User: The target is the HTH marR-type domain-containing protein from Clostridia: MNGIEFLSDSAKLYQNTVMPVCKKYGLTYMEFSVLMFLYNNPQYNTAAQVVAMRHIAKSHVSVSVNSLMEKGLLSGEKCPDKRITRLSVTENGASVAKNGRAAQKEFAEILCGGFSARERETFLTLLNKMGANVADYFNVKRSGYSG

The starting binder is a 94-residue minibinder: MTPRERLEQAVEDLKKSKNPFAGMLNVFNKADDLKKAGDPEEAYEVIMALLNSDDKRIALSMALGGLLRAAVSGEPDDIIQLALDVAQRFLKRN

Structure prediction before any mutation:
Amino acid sequence: MNGIEFLSDSAKLYQNTVMPVCKKYGLTYMEFSVLMFLYNNPQYNTAAQVVAMRHIAKSHVSVSVNSLMEKGLLSGEKCPDKRITRLSVTENGASVAKNGRAAQKEFAEILCGGFSARERETFLTLLNKMGANVADYFNVKRSGYSG
Amino acid sequence: MTPRERLEQAVEDLKKSKNPFAGMLNVFNKADDLKKAGDPEEAYEVIMALLNSDDKRIALSMALGGLLRAAVSGEPDDIIQLALDVAQRFLKRN
Repeated sequence: MNGIEFLSDSAKLYQNTVMPVCKKYGLTYMEFSVLMFLYNNPQYNTAAQVVAMRHIAKSHVSVSVNSLMEKGLLSGEKCPDKRITRLSVTENGASVAKNGRAAQKEFAEILCGGFSARERETFLTLLNKMGANVADYFNVKRSGYSG
Repeated sequence: MTPRERLEQAVEDLKKSKNPFAGMLNVFNKADDLKKAGDPEEAYEVIMALLNSDDKRIALSMALGGLLRAAVSGEPDDIIQLALDVAQRFLKRN
């Protein structure tokens, strides 16, 4: 059960790491989350896509998008024929999002504190190897007889 | 099998597993293969869908794997945030 405890503690650490950015720019955590998603995933640029991809209540996404636009961090372009607003992260929104990514990087550096560059590389390699071992186990079971 | 079909198989194996932790590692490997084959957006969408799964065990397993892989790679992205939002969704006292 250390994995569940780890996730819970990591969530608290993450919130502590990103909340200073939220406070600096007057964002709720939900508004920050929506901004970062749109910034990191420019191929998704409607409120409906945010709802679908993040499994967040439609009303919460709507409120957050409107607030972000009022703050000048998002802009919207209406497509009259489709009755759809296409969202874009503004230059100011991108500046805020870059600070958000710096905070996310700080979070990752805390989690990996004491790791050398070689240890980080090895850890990822070992995770991939474990995944390959699992795949091999199931492939052997599926192909164990081919008569 | 194509990289897409191998990822689909890994997802099905994960969903059928009594303990999805083992299957999660395979899913991430097959998603990486699909990214290398030129479909990074589709691989990403599969990972996001699993993180949003209503099956608590799948979502938490993917959250742990996603967090560890993103943190170790040193790339800040929305998978870290989503993984931790998943954890908060299921680690409340309910």

Where do they meet?

Model: On a largely helical site. Binder helices 4 and 5 cover a hydrophobic patch including target F6, L7, Y14, F107 and F123. Helix 2 lies along target N128 to A135, while helices 3 and 5 reach a more polar region around target N41, R54 and H55. All structures and binding effects here are computed, not measured. Each round makes substitutions in the binder and is compared with the parent, the best design so far.

User: Are E41->L, E45->Q and L91->I likely to hurt the interaction?

Model: Yes, they likely hurt it. Binder residue 41 trades target Q43 for target Y44, while Q45 loses the glutamate's hydrogen bond to that tyrosine. Hydrogen bonds to target N41 and the M53 backbone also disappear. I91 keeps the leucine's partners, so the polar losses may matter more. The parent stays.

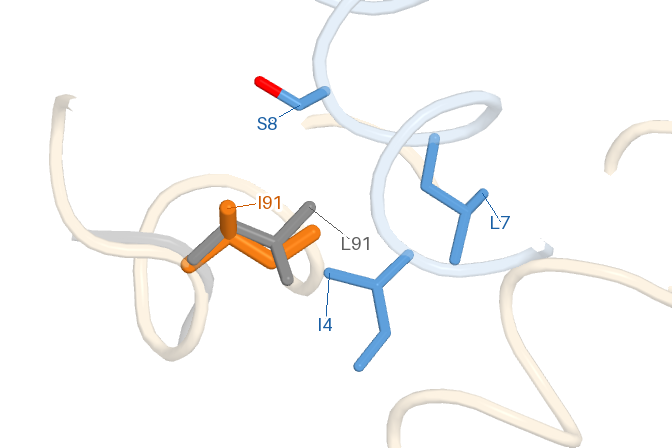
Binder L91->I beside target I4, L7 and S8, with old side chains gray, new ones orange and target residues blue. Each close-up shows one of several predicted models, with close polar atoms joined by dashes; a bond that most other predictions lack is treated as absent in the text.

User: Tell me if L64->N, A71->T and P76->T compromise binding.

Model: No, predicted binding is about the same, and the parent stays. Binder N64 exchanges target F6 for G3, and T76 gives up the proline's contacts with target R101, Q104 and K105. T71 sits closer against target A108 and L111 than alanine does, perhaps compensating.

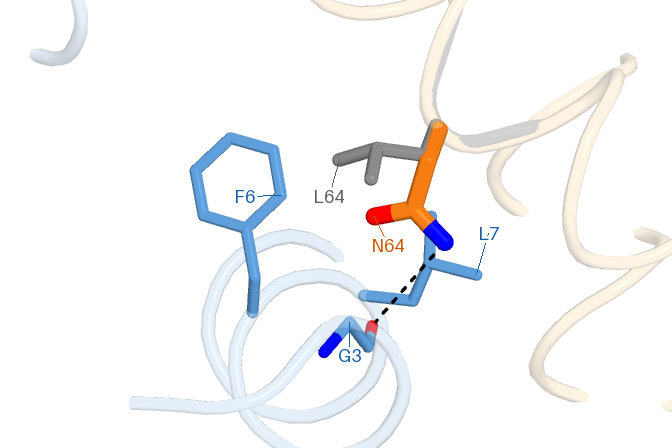
Binder L64->N near target G3, F6 and L7.

User: What are N29->T and L68->K likely to do to binding?

Model: Likely diminish it sharply, with no reliable placement of the binder. In the parent, N29 hydrogen-bonds to the backbone of target N128, and L68 rests on target F6 and F123. Burying lysine's charge among those rings is a plausible cause.

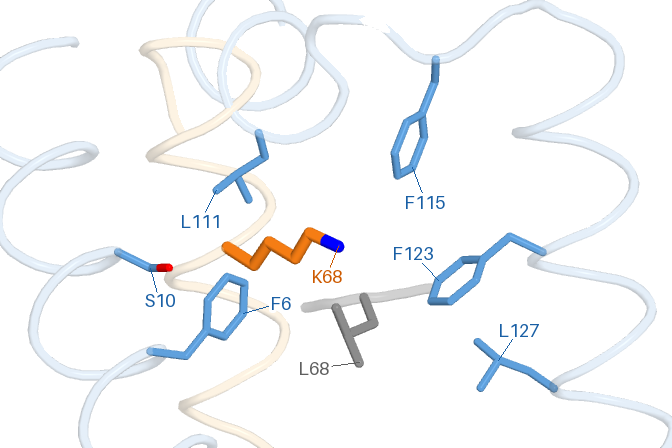
Binder L68->K laid onto the parent's pose, near target F6, F123 and L127.

User: Could L68->V, R69->Y and A71->E hurt the interaction?

Model: Yes, they likely hurt it badly, leaving the pose uncertain. Valine shortens binder residue 68, tyrosine replaces an arginine that hydrogen-bonds to target N128, and glutamate brings charge beside nonpolar target A108, L111 and C112. Any could contribute.

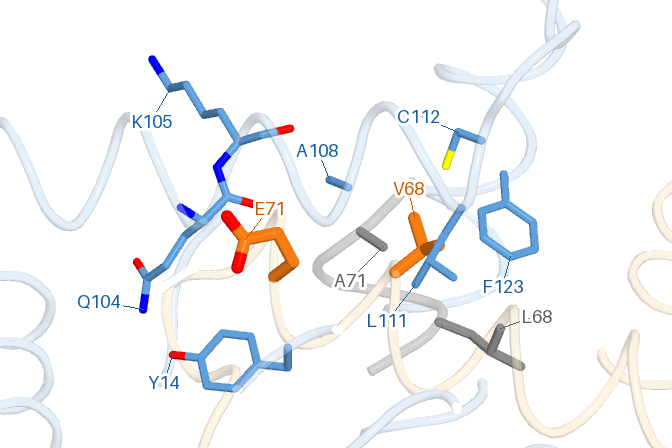
Binder L68->V and A71->E near target A108, L111, C112 and F123.

User: Tell me whether Y44->R, D85->E and A87->L compromise binding.

Model: Yes, predicted binding is severely compromised, and no dependable complex emerges. The parent's Y44 hydrogen-bonds to target N41, and its D85 links target Y29 and R54. Longer glutamate may misalign those links, while leucine at 87 may crowd target L7.

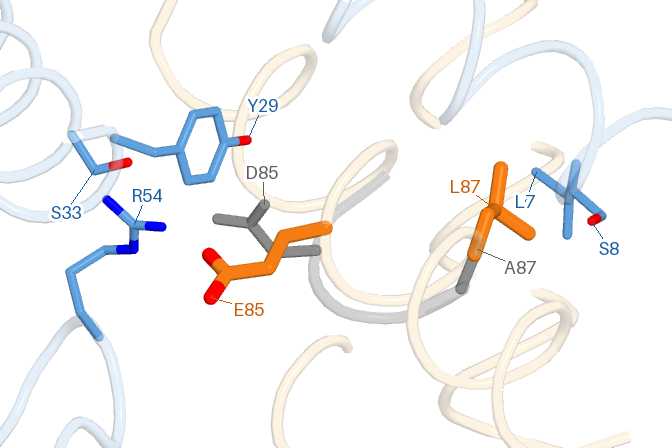
Binder D85->E and A87->L laid onto the parent's pose, near target L7, Y29 and R54.

User: What would P76->K and L91->F do to binding?

Model: Likely diminish it, so the parent stays. Binder F91 still meets target I4, L7 and S8, but K76 drops the proline's contacts. Threonine loses those too without a net cost, so the contacts leave this unexplained. Repulsion from target R101 and K105 is one possibility.

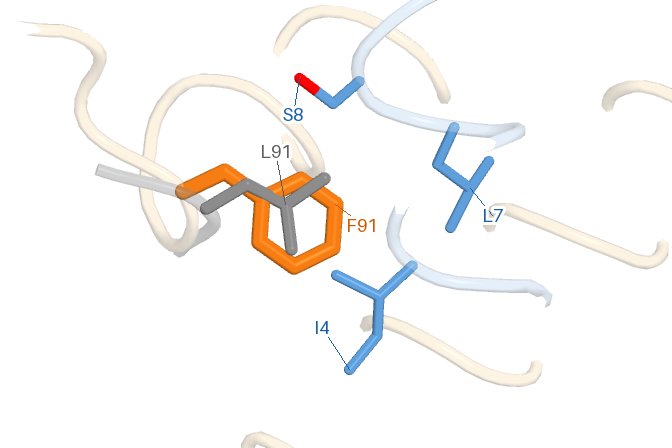
Binder L91->F beside target I4, L7 and S8.

User: Are L60->T and A63->L likely to hurt the interaction?

Model: Yes, likely by a lot, and the binder's position becomes unclear. Both original residues only graze target L7, so lost contacts explain little. Leucine at 63 may lack room, or threonine may destabilize binder helix 4.

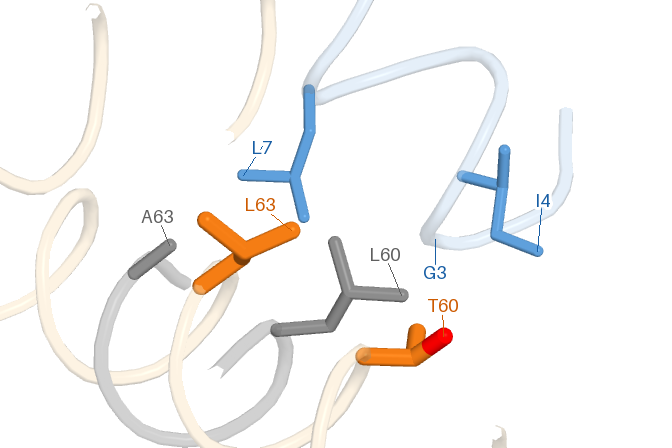
Binder A63->L and L60->T near target G3, I4 and L7.

User: Tell me if N29->M, L84->R and L91->F compromise binding.

Model: Yes, heavily, according to the prediction, which finds no trustworthy pose. The parent's L84 nestles among target S10, A11, Y14 and F107, where a long, charged arginine probably fits poorly. Methionine also removes binder N29's side-chain hydrogen bond, so the blame may be shared.

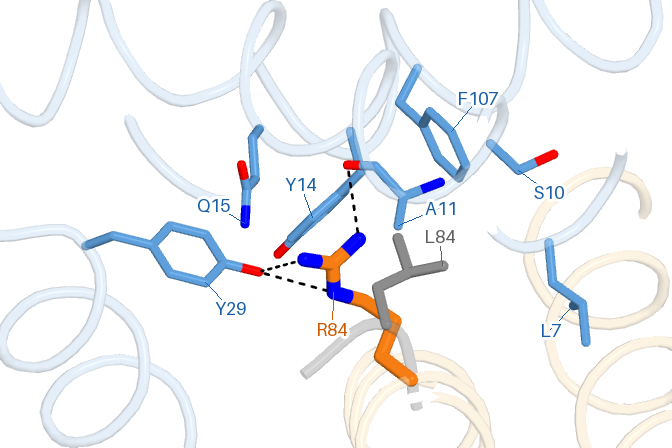
Binder L84->R amid target S10, A11, Y14 and F107.

User: What are D77->F, L84->V and Q88->M likely to do to binding?

Model: Likely enhance it, and this becomes the parent. Binder D77 only skims the target, whereas F77 lies against target Q104 and K105, whose long side chains offer a ring some nonpolar surface. V84 retains target A11 and Y14, and M88 shifts from target A11 to Q15. Their separate contributions are unknown.

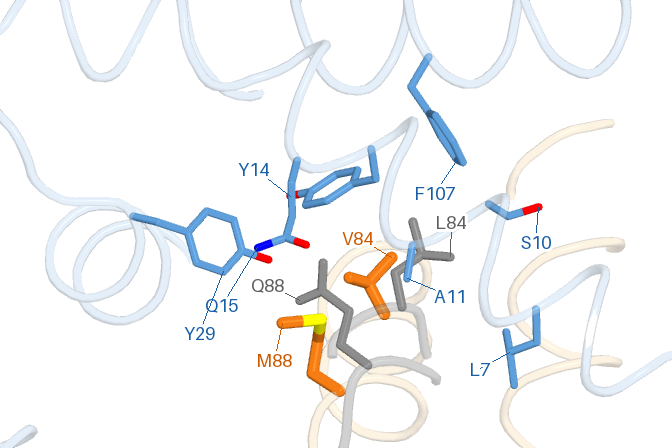
Binder L84->V and Q88->M near target A11, Y14 and Q15.

User: Would L34->A and L82->Q hurt the interaction?

Model: No, they should actually help, and both carry forward. Binder L82 leans on target F37 and R54, while Q82 hydrogen-bonds to both the backbone and side chain of R54. An amide seems well suited to this polar spot. Binder residue 34 stays off the interface, though it could act indirectly.

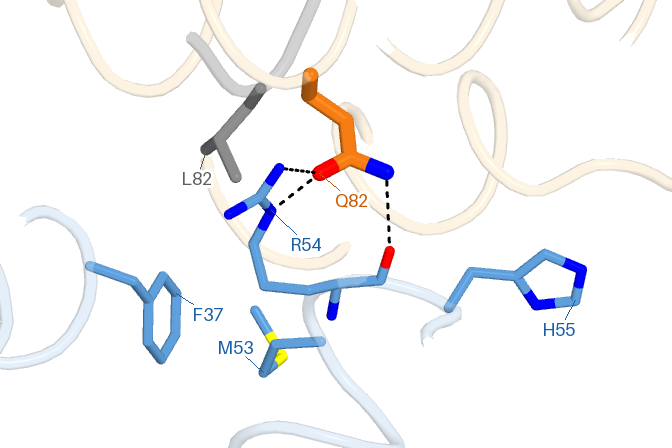
Binder L82->Q near target F37 and R54.

User: Tell me if E12->W, L60->Y and D85->L compromise binding.

Model: Yes, predicted binding falls steeply, with no credible docked arrangement. Leucine cannot reproduce binder D85's salt bridge to target R54, and tyrosine at 60 may crowd target I4 and L7. Binder E12 has no lasting target contact to lose.

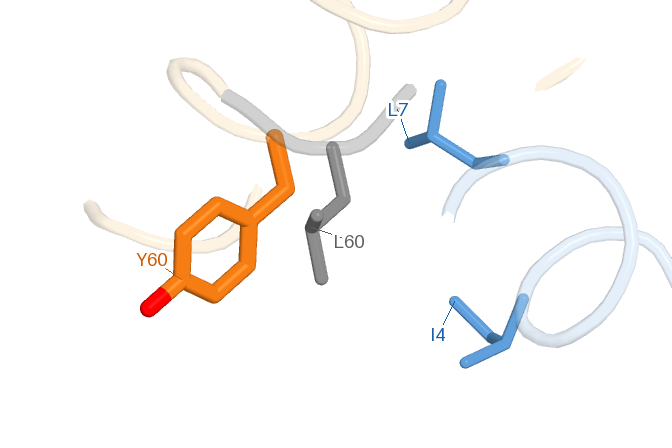
Binder L60->Y laid onto the parent's pose, near target I4 and L7.

User: What are Q9->L, Y44->I and A71->I likely to do to binding?

Model: Likely diminish it greatly. The pose shifts, and none of the new residues keeps hold of the target. Binder Y44's contacts with target Y44 and M53 vanish, as does Q9's light touch on target R142. Isoleucine at 71 may be too bulky beside target A108 and L111.

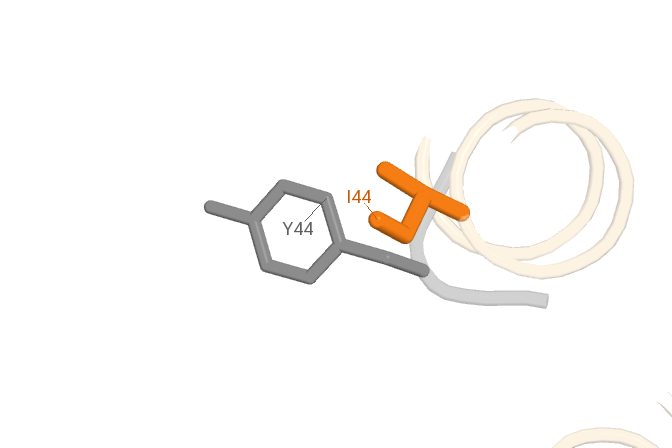
Binder Y44->I, with the old binder laid onto the new pose and no target residue near enough to draw.

User: Are L25->V, N26->V and A71->I likely to hurt the interaction?

Model: Yes, likely severely, and the pose is unresolved. The parent's L25 touches target L127 and M130, and its N26 touches target A135. Valines may reach less well and are poor helix formers. A71->I is again suspect, but never appears alone.

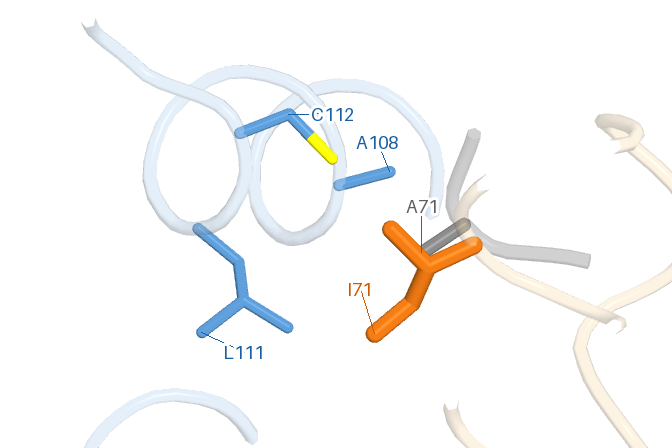
Binder A71->I near target A108, L111 and C112.

User: Tell me whether K30->R and N52->Y compromise binding.

Model: Yes, the predicted loss is large. Binder R30 loses the lysine's faint contact with target A135. Binder N52 hydrogen-bonds to the backbone of target M53, whereas Y52 bonds to that of R54, and binder Q82 loses its own bond there. The tyrosine may displace a useful partner.

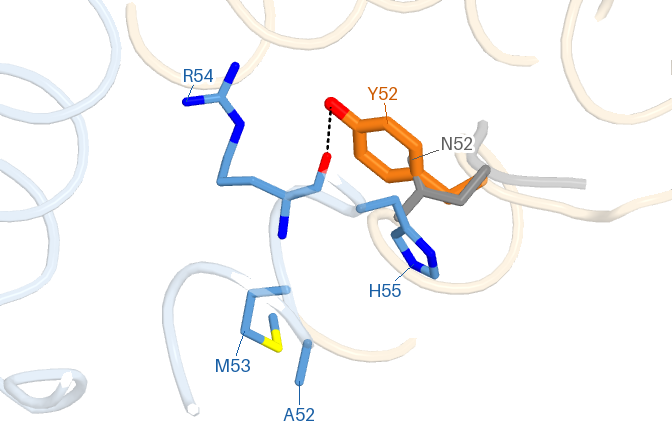
Binder N52->Y near target M53, R54 and H55.

User: What would E12->K, L67->A and R93->K do to binding?

Model: Likely diminish it substantially. Binder L67 rests against target F6 and S10, which alanine fails to reach. Binder residues 12 and 93 are off the interface before and after, so a cavity at 67 is the likeliest explanation.

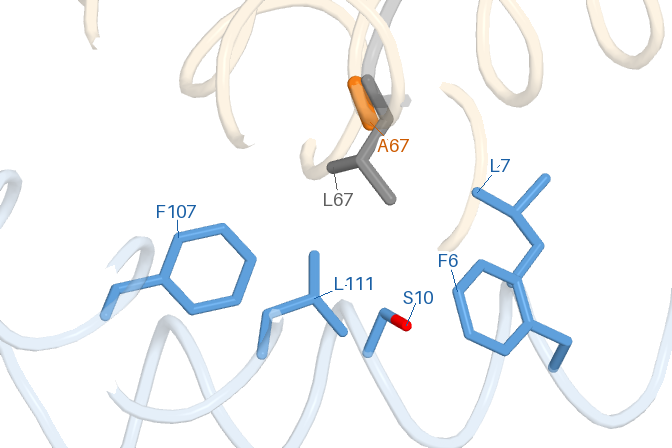
Binder L67->A near target F6, S10 and F107.

User: Could L64->M and M88->T hurt the interaction?

Model: No, it probably stays the same, and the parent is kept. Binder M64 adds target G3 and L7 to the leucine's contact with F6. T88 trades the methionine's packing against target Q15 and Y29 for a hydrogen bond to Q15. Both positions seem accommodating.

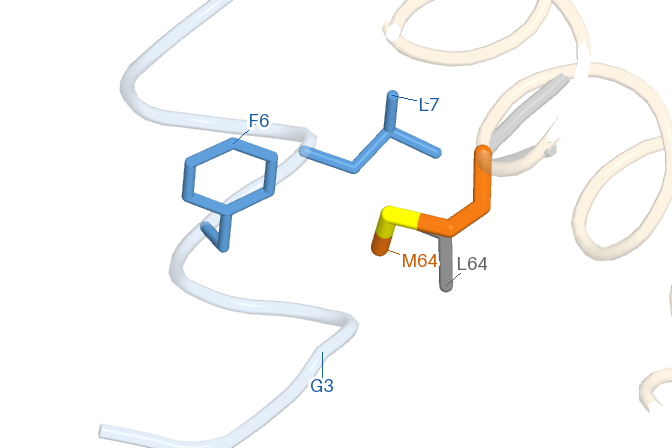
Binder L64->M near target G3, F6 and L7.

User: Tell me if N29->Y, L68->I and P76->D compromise binding.

Model: They don't; they strengthen it in the prediction, giving a new parent. Binder Y29 gives up the asparagine's hydrogen bond but spreads over target N128, G131, A132 and A135, where small side chains plausibly leave room for a ring. I68 keeps target F6 and F123, and residue 76 remains out of contact. The tyrosine may drive the gain, but is not tested alone.

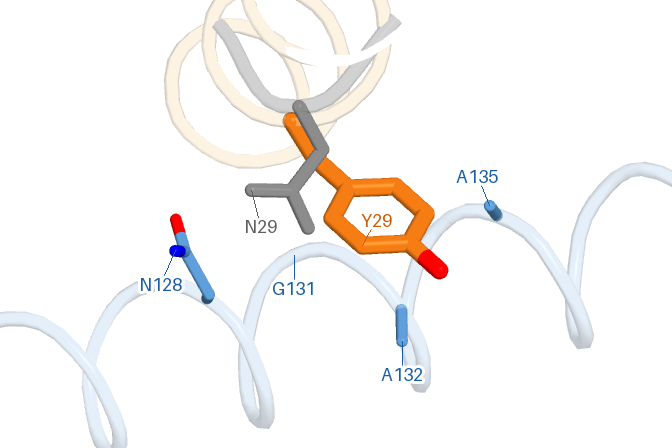
Binder N29->Y beside target N128, G131, A132 and A135.

User: What are I68->F and R89->S likely to do to binding?

Model: Likely diminish it considerably. Binder S89 loses the arginine's hydrogen bond and packing with target H55. F68 still touches target F6 and F123, but nearby contacts rearrange, suggesting that the ring may be too large. The parent stays.

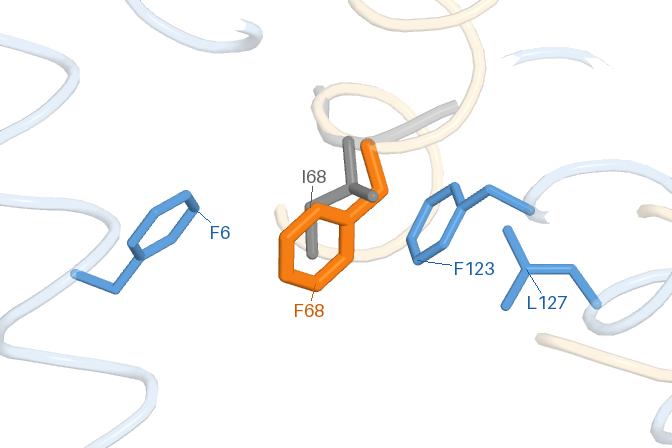
Binder I68->F near target F6, F123 and L127.

User: Which design is best overall, and what does this target want?

Model: The best carries N29->Y, L34->A, L68->I, P76->D, D77->F, L82->Q, L84->V and Q88->M. It is predicted to bind far better than the start, with a confidently modelled interface.

Its sequence is: MTPRERLEQAVEDLKKSKNPFAGMLNVFYKADDAKKAGDPEEAYEVIMALLNSDDKRIALSMALGGLIRAAVSGEDFDIIQQAVDVAMRFLKRN

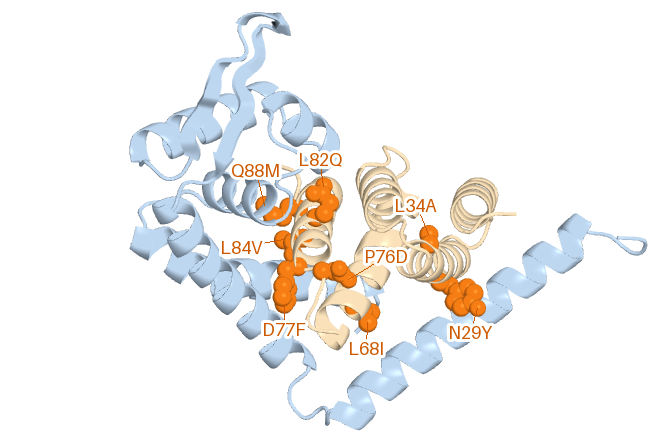
The final complex, with the target pale blue, the binder pale orange and side chains that differ from the start as orange spheres.

Model: The predictions favor a snug nonpolar center, with binder L67 against target S10 and F107, isoleucine or leucine at 68 against target F6 and F123, and valine or leucine at 84 against target A11 and Y14. Farther out, they favor rings: binder Y29 over target G131 to A135, F77 along target Q104 and K105, and Y44 against target M53.

Around target M53, R54 and H55, they favor polar partners: amides at binder 52 and 82, aspartate at 85 and arginine at 89. Binder positions 64 and 88 appear more permissive.

Since substitutions come in groups, these preferences are inferences, as are the things to avoid: charge at binder 68, 71 or 84, large side chains at 63, 71 or 87, and shrinking 67 to alanine.